# Swapping side chains on a minibinder for FlgD

The target was the basal-body rod modification protein FlgD from Salmonella typhimurium.

Target sequence: MSIAVNMNDPTNTGVKTTTGSGSMTGSNAADLQSSFLTLLVAQLKNQDPTNPLQNNELTTQLAQISTVSGIEKLNTTLGAISGQIDNSQSLQATTLIGHGVMVPGTTILAGKGAEEGAVTSTTPFGVELQQPADKVTATITDKDGRVVRTLEIGELRAGVHTFTWDGKQTDGTTVPNGSYNIAITASNGGTQLVAQPLQFALVQGVTKGSNGNLLDLGTYGTTTLDEVRQII

Starting minibinder: SEEEEIQEAFDEFIEEVEEEVDKAAEEMQEMIDEFNEKDRSIEAYIKLLRAIKRRAKEAQEKLLELFRELVRRLREILQ

Backbone model:
């Protein structure tokens, strides 16, 4: 989370200085920077040039200079955001109880009651696109992986889109009750695009987690609020 | 000198890191201010959470790119 650095040295009170942000952090950061640079140069002199540093190593090395003044400002801002979000989060999250939400996932549920005249209902599905697509296709499969329906959705602009399947197979027959899977492909000008499938879940409750509220989605488990793409 | 070039490359890297972090912090604070001033609905709150997460990821990616550039420059100096 945040790096514990003592930025607030009371012995600096009343001292006329313009170094860094007017704090002692500049001199401590300079010592850490010098040590880091020395180690980095030594590593480069001894490293095989055909084996460049990997992202995990780079992230670890950046963490070693996390006491650099700029990184601490970002951590302070994220801390303030977290505090502000926590203060309002429980009240706002409870307004979702009883609402449907669209979240990342591929499940469609199909069901028909036992009463006479009952019709098959299905839960909505959707897609999130980061850019426009001129061809979007949804393929619905049963639990054995057999295709029961292909839907030619067509052209969609960027954003979140929600659809409903009528529960009918390609031959027009109604599917059995159960869980089905959706796969979505999207392209533009023949180039395949990233498409995030969305599934429907009913918010049944709010549970406190260590990092804020979790939405209880029943059989789908729990999710964080930032996973919600749409409220229905 | 080689030592001076190494120190100059590192100083420039630190400056660019500080610039990106300051920019990200300012942009996130603007998102918070807009949320607080305009629409505090649950929909706007969810969008705020996602926007902040996305901006933090962009900052991390930029910092990694700046570090890769530093490494490349140091290799040229040490060559």
């Amino acid at each position: 989370m945040s790096i514990a650095v003592n930025m607030n040295d009371p012995t600096n009170t009343g001292v006329k200085t313009t170094t860094g942000s007017g704090s002692m952090t500049g001199s401590n950061a300079a010592d850490l920077q010098s040590s880091f640079l020395t180690l980095l140069v030594a590593q480069l002199k001894n490293q095989d040039p055909t084996n460049p540093l990997q992202n995990n190593e780079l992230t670890t090395q950046l963490a070693q200079i996390s006491t650099v003044s700029g990184i601490e400002k970002l951590n302070t801002t994220l801390g303030a955001i977290s505090g502000q979000i926590d203060n309002s989060q429980s009240l706002q999250a409870t307004t979702l109880i009883g609402h449907g939400v669209m979240v990342p996932g591929t499940t469609i549920l199909a069901g028909k009651g036992a009463e006479e005249g009952a019709v098959t209902s299905t839960t909505p599905f959707g897609v999130e696109l980061q850019q426009p697509a001129d061809k979007v296709t949804a393929t619905i499969t049963d639990k054995d992986g057999r295709v029961v329906r292909t839907l030619e959705i067509g052209e969609l602009r960027a954003g979140v889109h929600t659809f409903t399947w009528d529960g009918k197979q390609t031959d027009g027959t109604t599917v059995p009750n159960g869980s089905y899977n959706i796969a979505i492909t999207a392209s533009n000008g023949g180039t395949q695009l990233v498409a995030q499938p969305l599934q429907f879940a009913l918010v049944q409750g709010v549970t406190k987690g260590s990092n804020g509220n979790l939405l209880d989605l029943g059989t789908y488990g729990t999710t964080t609020l930032d996973e919600v793409r749409q409220i229905i | 000198s080689e030592e001076e070039e190494i120190q100059e490359a590192f100083d420039e890297f630190i400056e660019e890191v500080e610039e990106e972090v300051d920019k990200a912090a300012e942009e996130m604070q603007e998102m918070i201010d807009e949320f607080n001033e305009k629409d505090r609905s649950i929909e706007a709150y969810i969008k705020l959470l996602r926007a902040i997460k996305r901006r933090a990821k962009e900052a991390q990616e930029k910092l990694l790119e700046l570090f890769r550039e530093l490494v490349r420059r140091l290799r040229e100096i040490l060559q």

All structures and binding effects described here were computed, and none were measured.

Variant 1. Swapping Q to Y at position 60 and F to H at position 67 gave a slight predicted gain, and this design became the parent, the base for further swaps. The starting binder could not be placed reliably on FlgD, but this one could. On its second helix, Y60 lay against target I71, L74, N75 and L78 and hydrogen-bonded to N75. Binder H67 met target A63, Q64 and T67, with hydrogen bonds to T67 and the backbone of A63. Both rings combine a packing surface with a polar group, which may suit this mixed surface, though neither swap could take the credit alone.

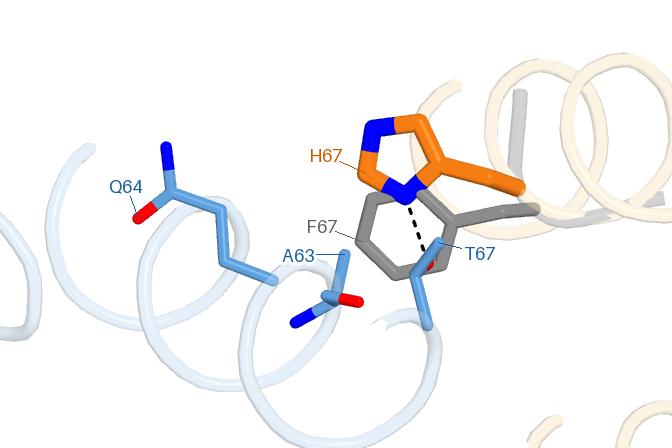
F to H at position 67 near target A63, Q64 and T67, with the old binder laid onto the new pose, the old side chain gray, the new one orange and target residues blue. Here and below, any dashes link polar atoms that lie close in one sampled model; the text counts only contacts that most of the models share.

Variant 2. Reverting Y to Q at position 60 ranked slightly lower, so the parent kept its tyrosine. Without the ring that had rested on target I71, L74 and L78, the binder's placement became uncertain again. H67 alone was evidently not enough to settle it.

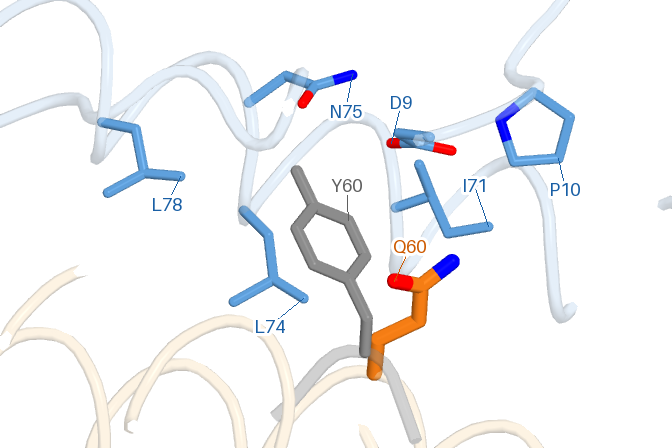
Y to Q at position 60, with target D9, P10, I71, L74, N75 and L78.

Variant 3. The combination of V to T at position 21 and Y to D at position 45 was disfavored by the calculation and dropped. In the parent, binder V21 on the first helix touched target K73, L74 and T77, while binder Y45 on the second touched target Q89 and L225. The variant had no dependable pose. Putting a hydroxyl or a charge beside these leucines may have been costly, but the two effects could not be separated.

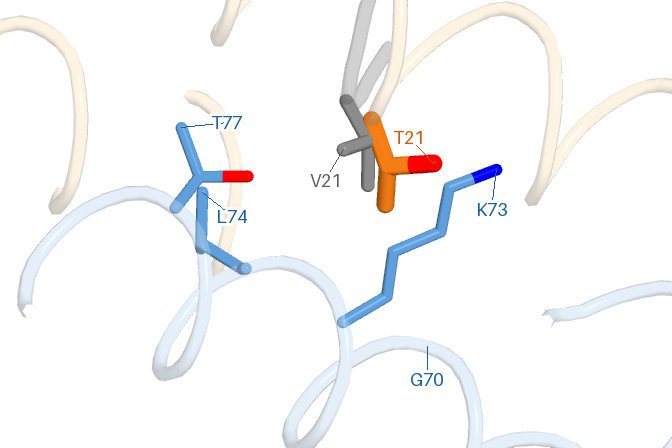
V to T at position 21, beside target G70, K73, L74 and T77.

Variant 4. Changing H to L at position 67 brought a predicted loss, and H67 stayed. A leucine side chain cannot make the hydrogen bonds that histidine had formed with target T67 and the A63 backbone. Their absence is a plausible cause, although the new pose was too uncertain to show what leucine did instead.

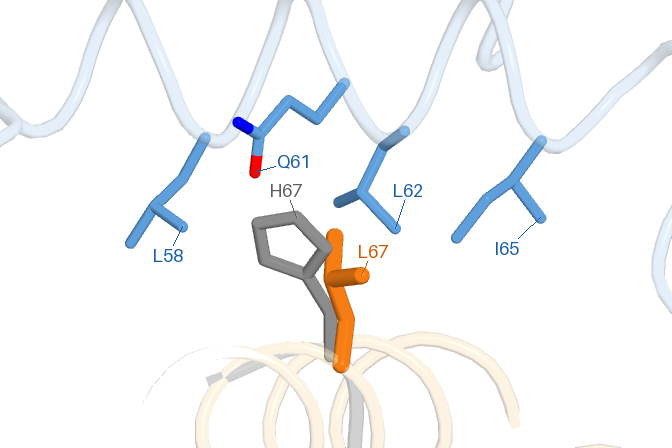
H to L at position 67, with the old binder laid onto the new pose and target L58, Q61, L62 and I65 drawn.

Variant 5. With V to Q at position 17, the design ranked higher and became the parent. The valine, on the first helix, had only grazed target G70. The longer glutamine rested against that glycine and hydrogen-bonded to the backbone of target S66. Glycine leaves the nearby main chain accessible, which probably suits an amide able to reach it. The gain came despite a lost hydrogen bond between binder R75 and target T60.

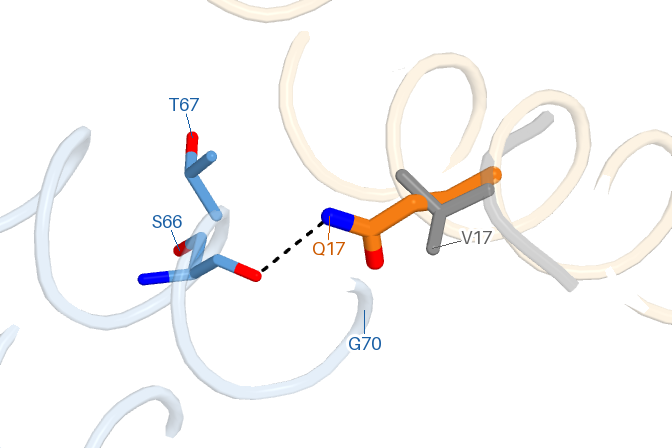
V to Q at position 17, facing target S66, T67 and G70.

Variant 6. A swap of L to F at position 48 ranked lower and was not kept. On the second helix, leucine had made only glancing contact with target I85, and phenylalanine engaged it more fully. But the binder shifted. Its I6 and F10 gained contact with target T59, while its F13, Y45 and I52 parted from target T67, I85 and I81, respectively. The larger ring seems to have improved local packing at the expense of the wider fit.

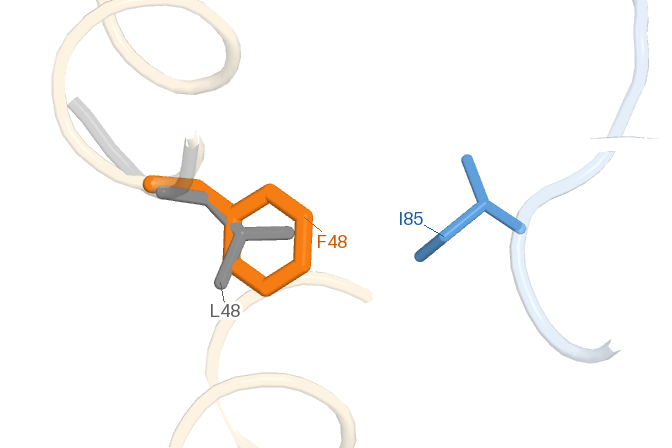
L to F at position 48 near target I85, with the old binder laid onto the new pose.

Variant 7. The calculation favored L to H at position 78, and the swap was carried forward. Near the end of the second helix, leucine had touched target L44. Histidine instead sat against target N55 and N56 and hydrogen-bonded to T59, polar neighbors that may suit its ring. Binder I6 and F10 also picked up target T59 and A63, respectively, so the benefit need not have been purely local.

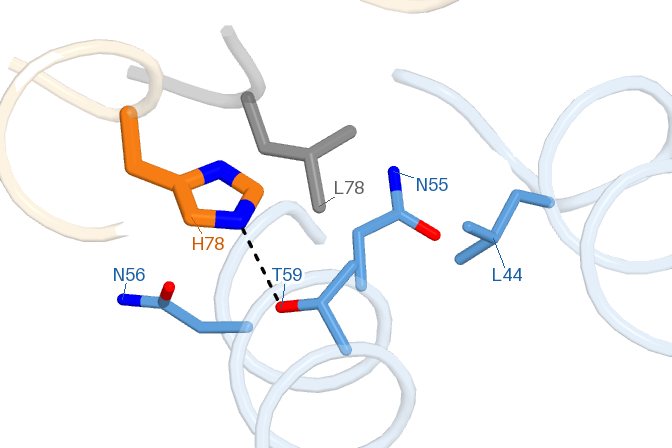
L to H at position 78, among target L44, N55, N56 and T59.

Variant 8. Together, F to Y at position 35 and Y to L at position 45 produced a predicted gain, and both entered the parent. Binder F35 had leaned on target Q89, whereas Y35 hydrogen-bonded to target S88. Binder L45 gave up tyrosine's hydrogen bond to the target I85 backbone, but kept contact with Q89 and L225 and added Q92. Elsewhere, binder Q7 reached target L37, and binder L49 reached target Q89. The new hydrogen bond, the altered packing or both could explain the result.

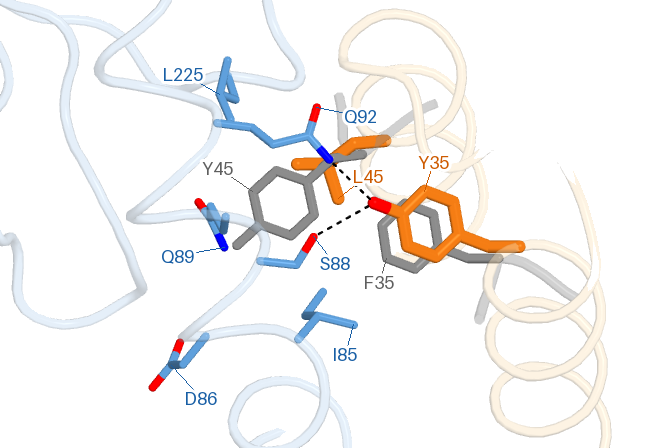
Y to L at position 45 and F to Y at position 35, with target I85, S88, Q89, Q92 and L225.

Variant 9. Pairing I to V at position 42 with H to L at position 78 led to a predicted loss, leaving the parent unchanged. At the start of the second helix, I42 had nestled among target Q92, L96, L225 and I231. The shorter valine lost L225, although its backbone hydrogen-bonded to Q92. Binder L78 kept histidine's contacts with target N55 and N56 and also touched T59, while binder Y35 lost its hydrogen bond to target S88. Poorer filling of the hydrophobic patch around position 42 is a reasonable guess, but that swap was never tested alone.

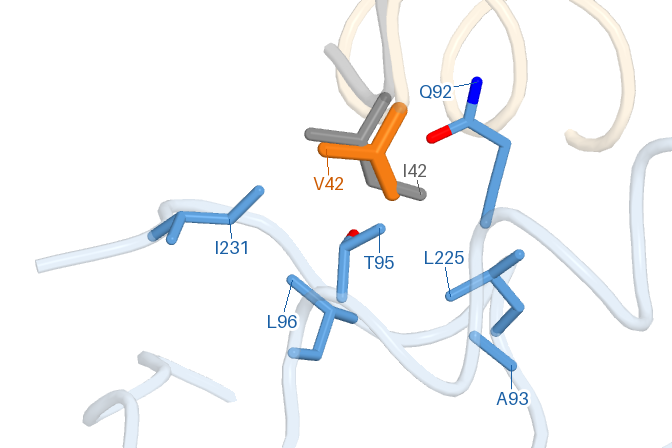
I to V at position 42, surrounded by target Q92, L96, L225 and I231.

Variant 10. After a swap of Q to G at position 17, the design ranked far lower and was discarded. Glycine made no lasting contact with FlgD, so the hydrogen bond to the target S66 backbone disappeared. Contacts near the binder's N terminus also rearranged, with its I6 moving from target T59 to L40. Glycine tends to destabilize helices, which may have compounded the loss of the amide.

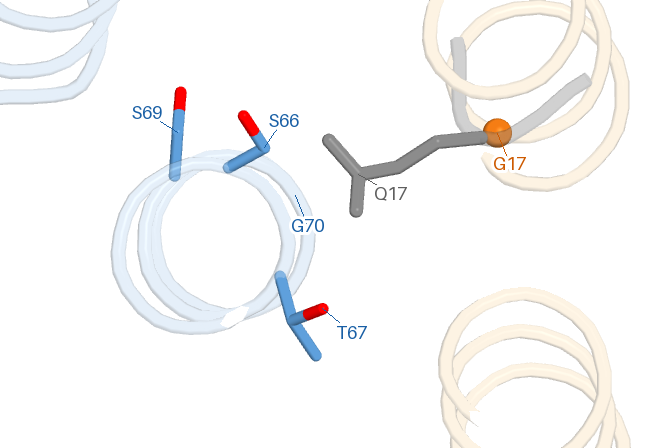
Q to G at position 17, opposite target S66, T67, S69 and G70.

Variant 11. Combining I to N at position 6, V to D at position 21 and R to L at position 40 caused a large predicted loss, and none was kept. In the parent, binder I6 touched target T59, binder V21 touched target K73 and L74, and R40 in the binder's loop used its backbone to hydrogen-bond to target Q92. No reliable arrangement emerged for the variant. As in variant 3, a polar residue at position 21 accompanied a loss, suggesting a need for nonpolar packing there, though other swaps clouded both cases.

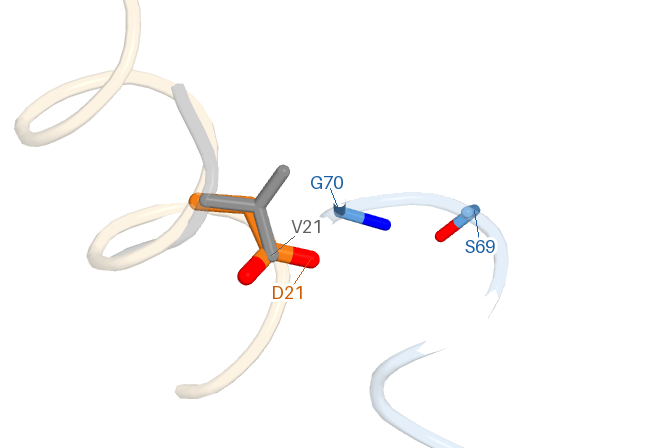
V to D at position 21, with the old binder laid onto the new pose and target S69 and G70 drawn.

Variant 12. Exchanging I to L at position 42 left the ranking about the same, and the parent retained I42. Leucine reached the same target residues, Q92, L96, L225 and I231, and added a backbone hydrogen bond to Q92. Elsewhere, binder E18 gained a salt bridge to target K73, while binder Y35 lost its bond to target S88. Read alongside the valine variant, this suggests that hydrophobic reach mattered more here than the point of branching.

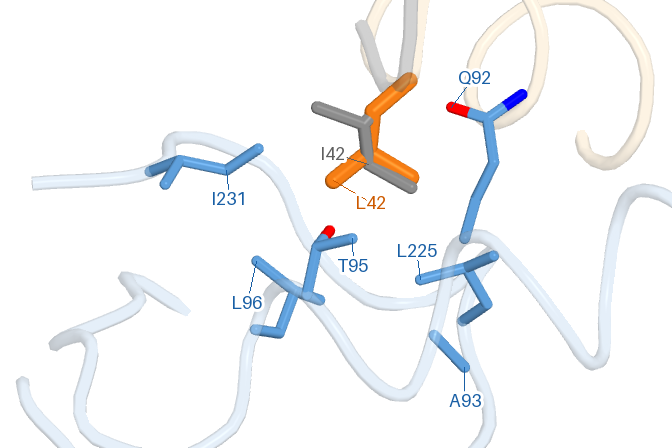
I to L at position 42, among target Q92, L96, L225 and I231.

Variant 13. Little changed in the ranking with Y to T at position 35, so Y35 remained. Threonine lost the hydrogen bond to target S88 and found no consistent partner, while the salt bridge between binder E18 and target K73 appeared again. The tyrosine's bond was apparently dispensable or compensated, hinting that L45 may have mattered more in variant 8.

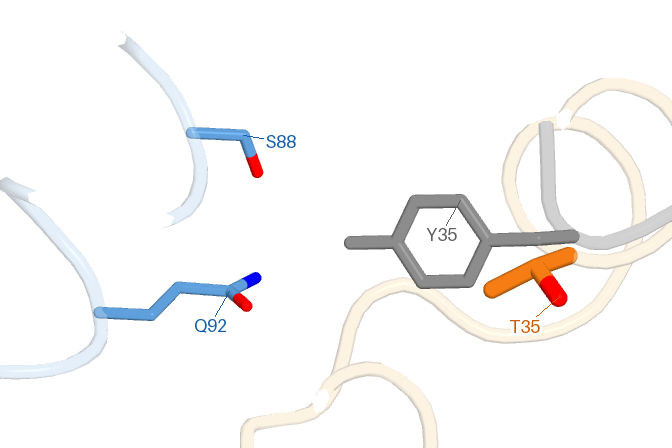
Y to T at position 35, near target S88 and Q92.

Variant 14. The swap of Y to E at position 60 came out roughly level with the parent and was not adopted. Tyrosine had covered target L74 and L78 and hydrogen-bonded to N75. Glutamate instead met V5 and N6 near the target's N terminus, bonding to the N6 backbone. These partners may have offset the missing ring. Glutamine had fared slightly worse here, but in an earlier parent with perhaps less support elsewhere.

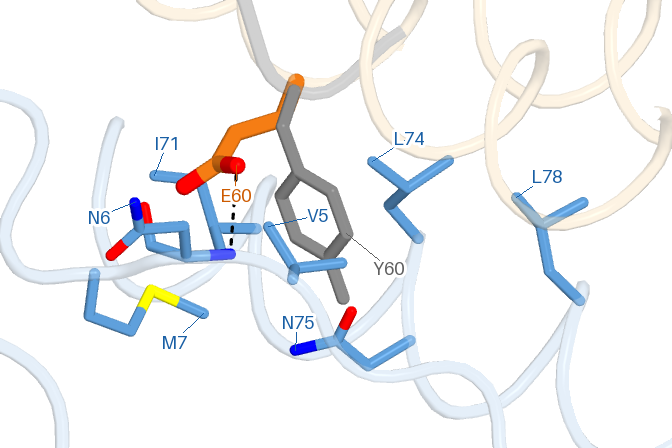
Y to E at position 60, with target V5, N6, L74, N75 and L78.

Variant 15. A design with I to V at position 32, N to Y at position 36 and H to L at position 78 ranked slightly higher, and all three swaps were kept. Binder V32 retained target Q84 and I85 but lost I81, which binder Q29 now touched. Where binder N36 had lacked a regular partner, Y36 lay against target S88 and hydrogen-bonded to the Q84 backbone. Binder position 78 moved from target N55 and N56 back to L44. Since histidine had earlier been favored there, Y36 may have outweighed a cost of that reversal, but its effect was not isolated.

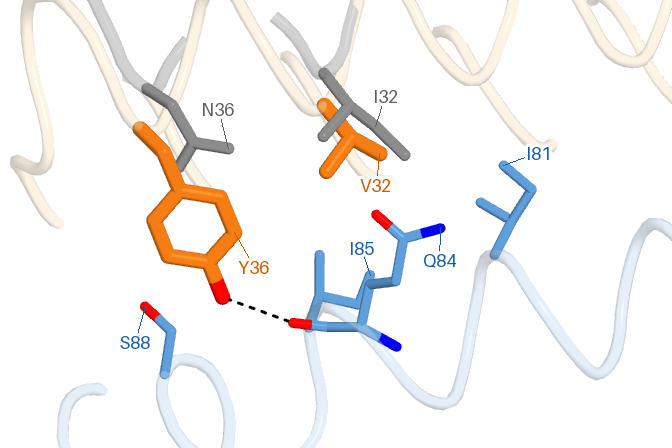
I to V at position 32 and N to Y at position 36, beside target I81, Q84, I85 and S88.

Variant 15 was the best design overall and ranked far higher than the start, with moderate confidence in its predicted interface. It differed from the start by carrying Q17, V32, Y35, Y36, L45, Y60 and H67.

Final sequence: SEEEEIQEAFDEFIEEQEEEVDKAAEEMQEMVDEYYEKDRSIEALIKLLRAIKRRAKEAYEKLLELHRELVRRLREILQ

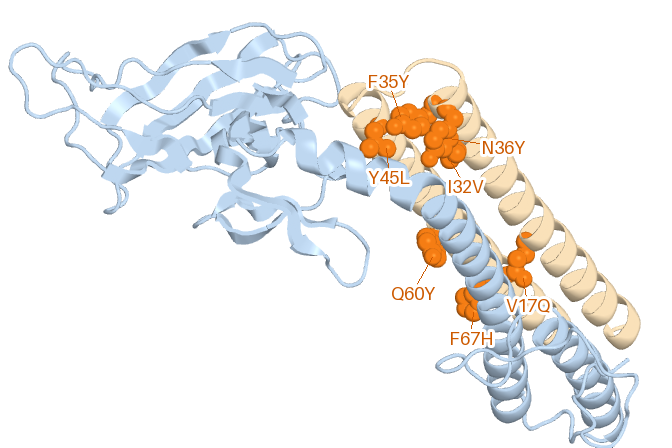
The whole final complex, with the target pale blue, the binder pale orange and the side chains that differ from the start as orange spheres.

Against FlgD, the predictions favor a long nonpolar face punctuated by hydrogen bonds. The clearest polar preferences on the binder are glutamine at position 17, reaching the target S66 backbone, and histidine over leucine at 67, beside target T67. Binder position 42 suits isoleucine or leucine against target L96, L225 and I231. Tyrosine at 60 suits target L74, N75 and L78, though glutamate was tolerated. Valine at 21, tyrosine at 36 and leucine at 45 have support only from combined swaps, while position 35 looks permissive and histidine at 78 helpful but optional. The final model also has salt bridges, including binder R50 to target E128 and binder K53 to target D226 and E227, that no swap tested. The predictions argue against glycine at 17, a bulky ring at 48 and, less certainly, polar residues at 21, aspartate at 45 or a shorter side chain at 42.